Mutating a nanobody against a stress-response A/B barrel protein

The starting design is a 120-residue nanobody: EVQLVESGGGVVQPGGSLRLSCAASGFTKPFLAEYWYRQAAGIERELIARIIGDSDAIYVDSVKGRFTISRDNSENTMYLQMNSLRAEDTGLYYCAKSPVLSDDERYRIWGQGTLVTVSS

Its target is a stress-response A/B barrel domain-containing protein from Streptophytina: MLPALARPETIKHVVLLKFKDELTAEKIQQLIDDYAALPAKIDVMKGFEWGTDVSTENLHQGYTHAFISTFDSKEGRDAYVVHEVHQEYAGVLIANIEKICVFDYSPTVVPIPVKSS

In silico complex, binder last:
Amino acid sequence: MLPALARPETIKHVVLLKFKDELTAEKIQQLIDDYAALPAKIDVMKGFEWGTDVSTENLHQGYTHAFISTFDSKEGRDAYVVHEVHQEYAGVLIANIEKICVFDYSPTVVPIPVKSS
Amino acid sequence: EVQLVESGGGVVQPGGSLRLSCAASGFTKPFLAEYWYRQAAGIERELIARIIGDSDAIYVDSVKGRFTISRDNSENTMYLQMNSLRAEDTGLYYCAKSPVLSDDERYRIWGQGTLVTVSS
């Protein structure tokens, strides 16, 4: 069993959500674009990615979209939470969702052995 | 200066109903999360209901099906409809609101509480 390399303080902020059924595709895309614009406005956001569910096991629990933000520390994640730009965006986002699940974790990095020739 | 004022508490018999109100004033930004807590004598304050934006409210099991959060945004007022009240529901009821989404209660803005007594 290889020991895992600890990654100090990195936080993955995972948001799963389902938008309200009455939203148009245009409105949904605007909300996504605005979310994706946050890293340029909020210095502590060090990574961002999103996608839609493509699972085949029927375990998505009704969530349709995933958004992952990366912070270098818990302090950075906390600064994001109270940041004025995030607070304003979160208010808009929350008004347009049916449900949300948020899960934050600090990764345990498992080294991948280097292949030798 | 943000202030929350609860009202609607009182004495009711078991099986009765009460409607609590939480009126907000002095805020310049919308709240992201809204809460009801209760505190029985000698016990830590407990969260009993939460609502985030327009999403479905979440309730603890002991009140689910009996208590309902609702809001009147035009009056900046949140309500807790309490039905089928039991003696164990006796306590001081607090509303709280937060400008941020966090389980850190330091971000909560609290009302002063309203007393609910369920006794025969």
């Amino acid at each position: 069993m290889l020991p895992a390399l600890a990654r100090p303080e990195t936080i993955k902020h995972v948001v799963l959500l389902k938008f309200k059924d009455e939203l148009t595709a245009e409105k949904i895309q605007q909300l996504i674009d605005d979310y994706a614009a946050l890293p340029a406005k909020i210095d502590v956001m060090k990574g961002f990615e999103w996608g839609t569910d493509v699972s085949t096991e029927n375990l998505h629990q009704g969530y349709t979209h995933a958004f992952i933000s990366t912070f270098d520390s818990k302090e950075g994640r906390d600064a994001y939470v109270v940041h004025e730009v995030h607070q304003e965006y979160a208010g808009v986002l929350i008004a347009n969702i049916e449900k949300i699940c948020v899960f934050d974790y600090s990764p345990t990095v498992v080294p991948i052995p280097v292949k030798s020739s | 200066e943000v202030q929350l004022v609860e009202s609607g508490g009182g004495v009711v018999q078991p099986g009765g109903s009460l409607r609590l109100s939480c009126a907000a004033s002095g805020f310049t930004k919308p709240f992201l999360a809204e809460y009801w807590y209760r505190q029985a004598a000698g016990i830590e304050r407990e969260l009993i209901a939460r609502i985030i934006g327009d999403s479905d409210a979440i309730y603890v099991d002991s009140v689910k099906g009996r208590f309902t959060i609702s809001r009147d945004n035009s009056e900046n007022t949140m309500y807790l409809q309490m039905n089928s009240l039991r003696a164990e529901d006796t306590g001081l009821y607090y509303c709280a609101k937060s400008p941020v989404l966090s389980d850190d209660e330091r971000y909560r803005i609290w009302g002063q509480g309203t007393l609910v007594t369920v006794s025969s």

Every structure and outcome described here is computed, not measured. Numbering is sequential along each chain, and residues belong to the nanobody unless labelled as the target's.

Leu32 in CDR1 rests against target Ala90 and Ile94, both helical residues. In CDR2, Ile52 also meets target Ile94, and Asp54 forms a salt bridge with target Lys20. In CDR3, the Pro99 backbone hydrogen-bonds to target Gln87, Val100 covers target Val81 and Val82, and Tyr107 leans on target Val82.

Each round mutates the parent sequence, the best design so far, and only an improvement is carried forward.

1. Q: Val100 covers target Val81 and Val82, while Arg106, also in CDR3, has no steady contact. Would Val100 to Gly with Arg106 to Glu make a stronger or weaker candidate? A: Much weaker, by prediction. No reliable binding pose emerges. Glycine probably leaves the target's valines uncovered, though the charge reversal may also matter.

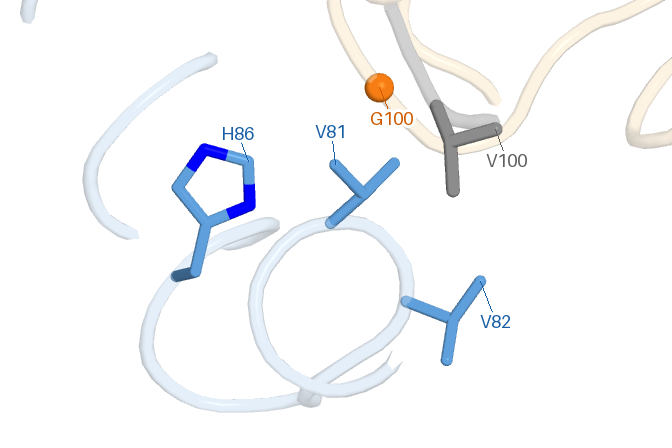
Val100 to Gly near target Val81 and Val82, with the old side chain gray, the new orange and target residues blue. In every panel, a dashed line is a polar contact in that particular model; the text counts only contacts that most of the models share.

2. Q: Leu32 touches target Ala90 and Ile94, and Tyr107 touches target Val82. With Leu32 to Arg and Tyr107 to Gln, is binding expected to hold, rise or fall? A: It is expected to fall sharply. The nanobody cannot be placed with confidence, plausibly because polar side chains suit these hydrophobic patches poorly.

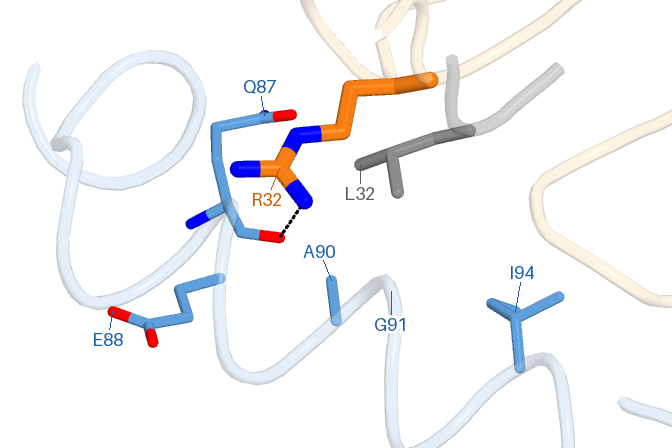
Leu32 to Arg near target Ala90 and Ile94.

3. Q: Lys29 in CDR1 grazes target Glu84 and Gln87, and the Pro99 backbone bonds to the latter. Would Lys29 to Gln with Pro99 to Ser make the binder better? A: Probably not; it is predicted to be worse. The pose becomes uncertain. Losing proline may loosen CDR3, and losing lysine may remove a weak attraction to target Glu84.

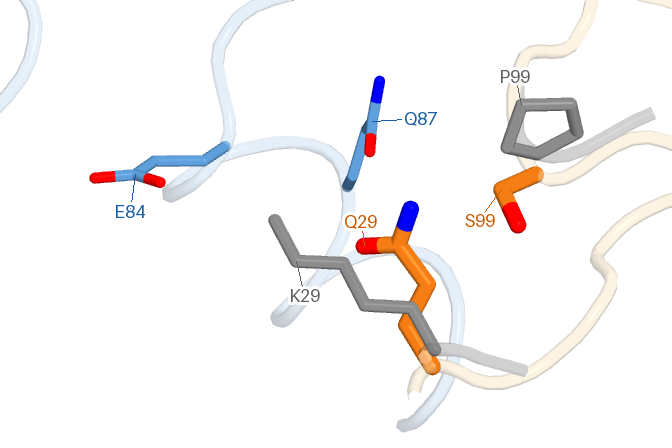
Lys29 to Gln and Pro99 to Ser near target Glu84 and Gln87.

4. Q: Asp54 pairs with target Lys20, and Ser102 in CDR3 brushes target Val81. Is Asp54 to Tyr with Ser102 to Met harmful or helpful? A: Very harmful to the modelled complex. No convincing pose remains, perhaps because neutral tyrosine cannot supply the salt bridge.

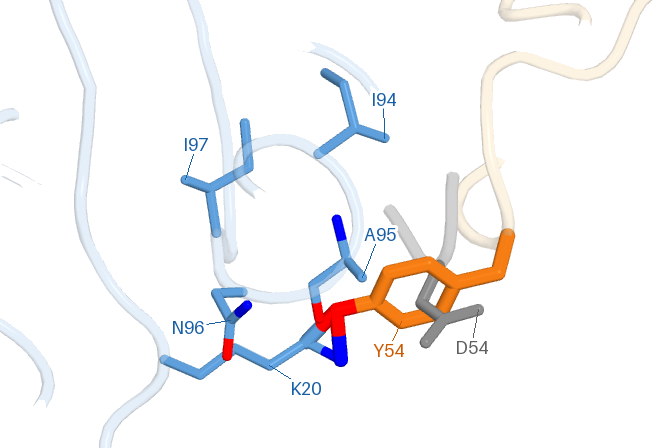
Asp54 to Tyr near target Lys20 and Ile94.

5. Q: Lys29 skims target Glu84 and Gln87, and Asp54 bridges to target Lys20. How do Lys29 to Arg and Asp54 to Leu affect the bound state? A: It is predicted to be greatly destabilised. Placement is unreliable. Arginine preserves its position's charge, so the lost aspartate is the likelier cause.

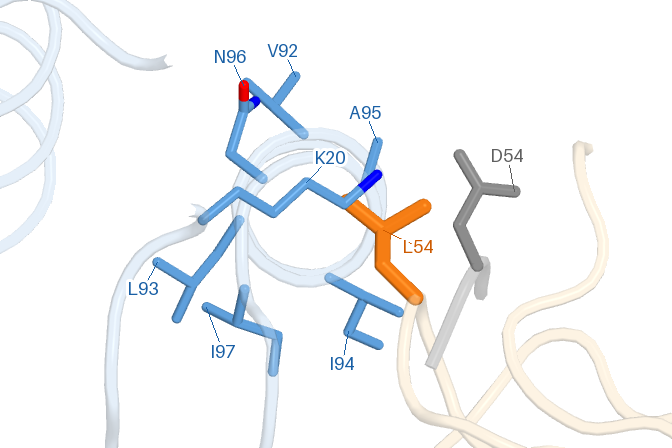
Asp54 to Leu, overlaid on the parent's pose, near target Lys20 and Ile94.

6. Q: Gly53 in CDR2 lightly touches target Ile94, as Ser102 does target Val81. Would Gly53 to Trp with Ser102 to Phe bind more strongly or more weakly? A: Far more weakly, the prediction suggests. There is no dependable pose, and either aromatic side chain may be too bulky for its site.

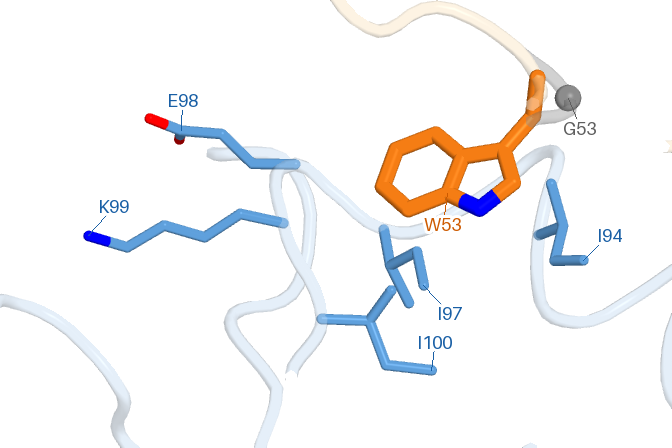
Gly53 to Trp near target Ile94 and Ile100.

7. Q: Leu32 lies against target Ala90 and Ile94, and Asp54 pairs with target Lys20. Should Leu32 to Thr with Asp54 to Arg keep, gain or lose binding? A: A large loss is predicted. The nanobody finds no clear position. Threonine offers less hydrophobic surface, and arginine may repel target Lys20.

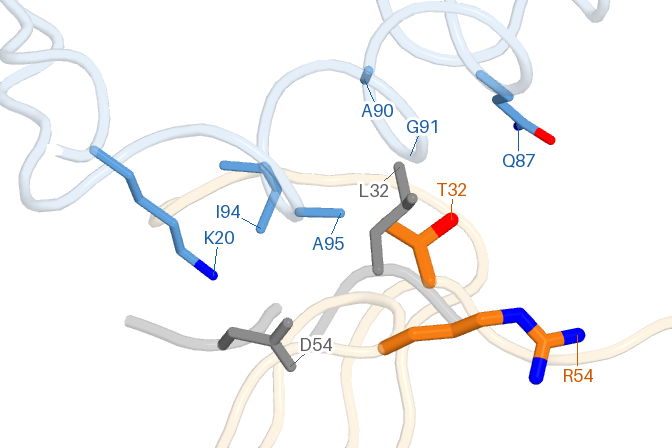
Leu32 to Thr and Asp54 to Arg near target Lys20, Ala90 and Ile94.

8. Q: Gly53 grazes target Ile94, and the Pro99 backbone bonds to target Gln87. Would Gly53 to Glu with Pro99 to Val improve the binder? A: Probably not; the computed result is much worse. The pose is unresolved. A charge beside target Ile94 or a reshaped CDR3 could be responsible.

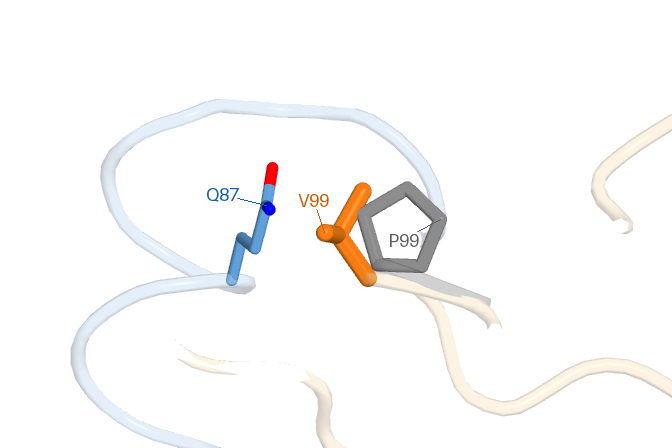
Pro99 to Val, overlaid on the parent's pose, near target Gln87.

9. Q: Ile52 presses on target Ile94, which Gly53 just reaches. Does Ile52 to Val with Gly53 to Arg harm or help the complex? A: It is predicted to do considerable harm. No trustworthy pose appears. As in rounds 6 and 8, a larger residue replaces Gly53, suggesting that space there is tight.

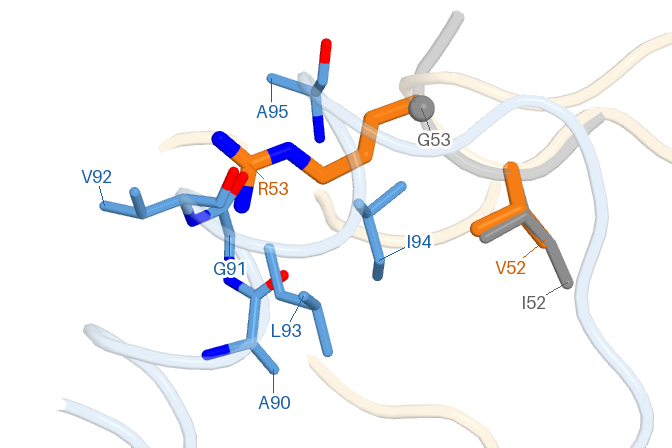
Gly53 to Arg and Ile52 to Val, overlaid on the parent's pose, near target Ile94 and Ala95.

10. Q: Leu32 covers target Ala90 and Ile94, and Ser102 skims target Val81. What is the impact of Leu32 to Gly with Ser102 to Met? A: The modelled bound state is strongly destabilised. The pose is doubtful, probably because leucine's packing disappears, although Met102, shared with round 4, may contribute.

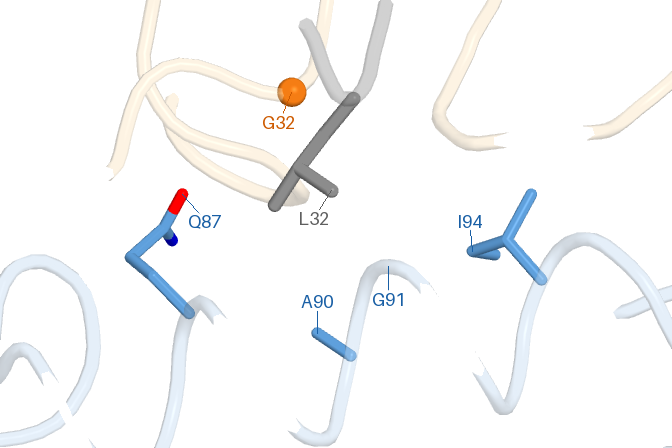
Leu32 to Gly near target Ala90 and Ile94.

11. Q: Ile52 meets target Ile94, and Asp56 in CDR2 brushes target Glu98. Would Ile52 to Val with Asp56 to Arg be a stronger or weaker candidate? A: Neither; it is predicted to be about equivalent, so the parent sequence stays. Valine still reaches target Ile94, and arginine only grazes target Glu98. This tolerance of valine points to Arg53 as the main problem in round 9.

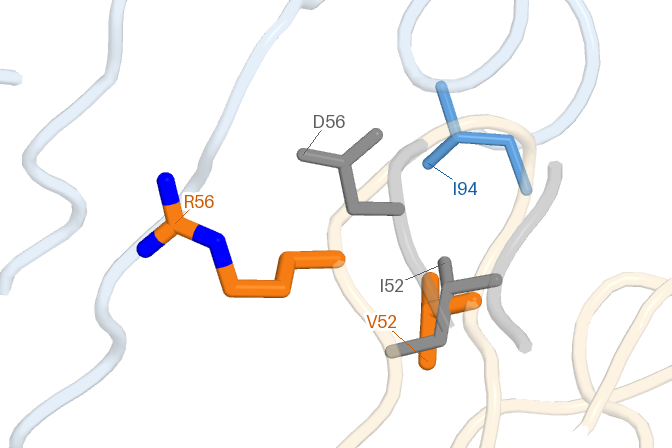
Ile52 to Val and Asp56 to Arg, shown with target Ile94.

12. Q: Neither Ile58 in CDR2 nor Arg106 touches the target steadily. Is Ile58 to Tyr with Arg106 to Lys expected to keep, gain or lose binding? A: A large gain is expected, and this variant becomes the parent sequence. Neither new residue makes steady contact, but Lys29 now hydrogen-bonds to target Gln87, and Ser55 in CDR2 settles against target Glu98. The effect seems indirect, and the contacts do not reveal which mutation causes it.

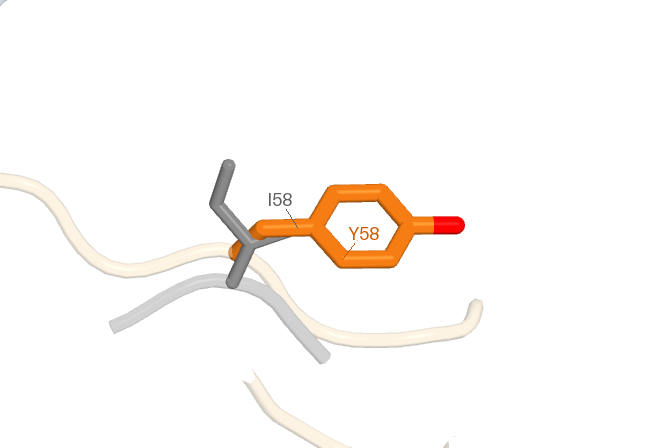
Ile58 to Tyr, with no target residue close enough to draw.

13. Q: In the new parent sequence, Leu32 still covers target Ala90 and Ile94, while Asp56 lies against target Lys99 and hydrogen-bonds to the backbone of target Ile100. Would Leu32 to Asp with Asp56 to Asn make the binder better? A: Probably not; it is predicted to be far worse. No reliable pose survives. Burying aspartate against a hydrophobic patch is probably costly, and removing the charge at 56 may add to that.

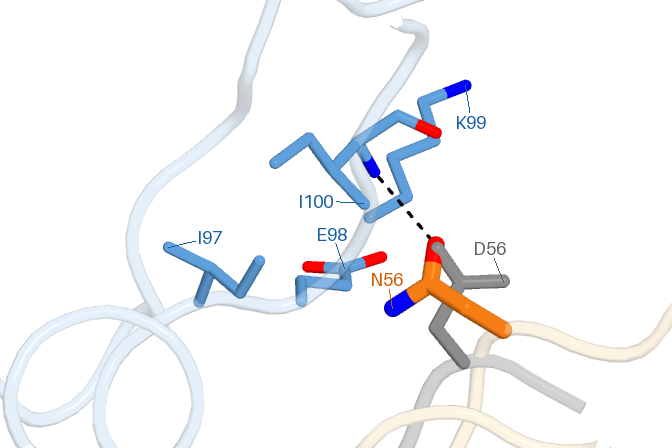
Asp56 to Asn near target Lys99 and Ile100.

14. Q: Pro30 in CDR1 brushes target Gln87, and Ser55 rests on target Glu98. Is Pro30 to Ser with Ser55 to Tyr harmful or helpful? A: Very harmful, by prediction. Neither replacement holds a contact, and Asp56 lets go of target Lys99 and Ile100, although Val100 picks up target Val81 and Leu101 reaches target Ile94. Tyrosine may push CDR2 off the target's strand, or losing proline may relax CDR1.

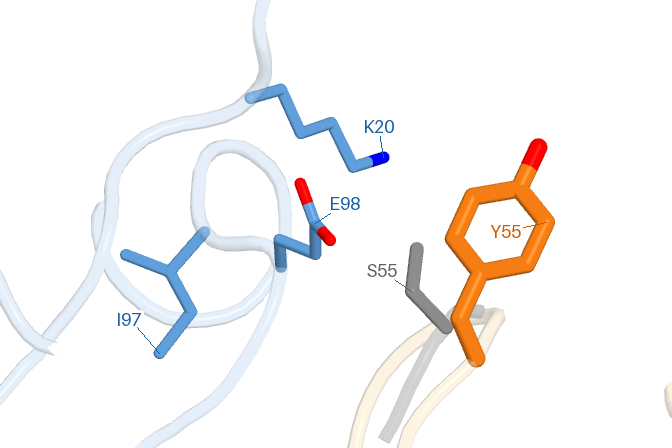
Ser55 to Tyr near target Lys20, Ile97 and Glu98.

15. Q: Ser55 touches target Glu98, and Val100 in this parent sequence sits on target Val82. How do Ser55 to Thr and Val100 to Ala affect the bound state? A: It is predicted to be destabilised. Thr55 hydrogen-bonds to the backbone of target Ile97 and Glu98, but Ala100 only skims target Val81, Val82 and Gln87. The lost hydrophobic packing seems to outweigh the new bonding.

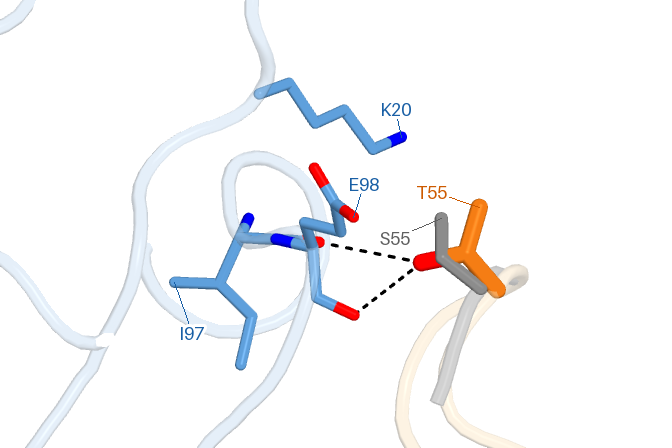
Ser55 to Thr near target Lys20, Ile97 and Glu98.

16. Q: Ser55 rests on target Glu98, while Glu105 in CDR3 has no steady contact. Would Ser55 to Arg with Glu105 to Pro make a stronger or weaker candidate? A: Much stronger, by prediction, and both mutations are kept. Arg55 forms salt bridges with target Glu22 and Glu98 and lies along target Lys20 and Glu98, while Val100 regains target Val81. The bridges plausibly outweigh the like charge of target Lys20, though Pro105, without steady contact, may help by stiffening CDR3.

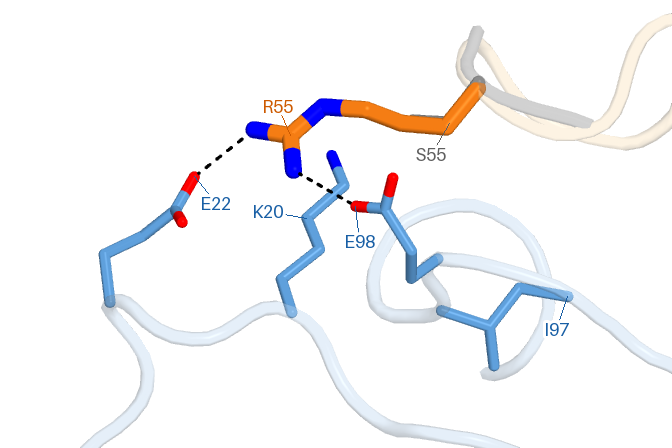
Ser55 to Arg near target Lys20, Glu22 and Glu98.

The best design comes from round 16 and carries Ser55 to Arg, Ile58 to Tyr, Glu105 to Pro and Arg106 to Lys. It is predicted to be far better than the start, with a confidently modelled interface.

Its sequence is: EVQLVESGGGVVQPGGSLRLSCAASGFTKPFLAEYWYRQAAGIERELIARIIGDRDAYYVDSVKGRFTISRDNSENTMYLQMNSLRAEDTGLYYCAKSPVLSDDPKYRIWGQGTLVTVSS

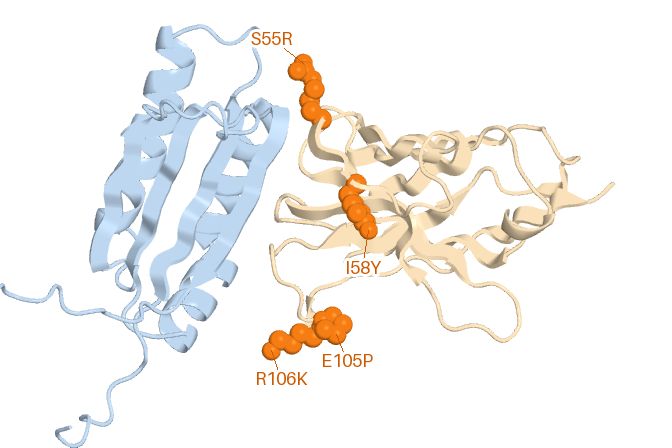
The final complex, with the target pale blue, the nanobody pale orange and the mutated side chains as orange spheres.

Against this target's helices, the predictions favor hydrophobic side chains: Leu32 on target Ala90 and Ile94, Val100 on target Val81 and Val82, and Tyr107 on target Val82. Ile52 spans target Ile94 and Ile100, though valine seems tolerable in the starting design. Lys29 and the Pro99 backbone supply hydrogen bonds to target Gln87.

Along the target's loops and strand, they favor alternating charges in CDR2: Asp54 for target Lys20, Arg55 for target Glu22 and Glu98, and Asp56 for target Lys99 and the backbone of target Ile100. Tyr58, Pro105 and Lys106 accompany the gains without steady contacts.

Because the mutations come in pairs, individual blame is tentative. Still, the predictions argue against small or polar residues at 32, enlarging Gly53, removing the acid at 54, tyrosine at 55, replacing Pro99 and shrinking Val100.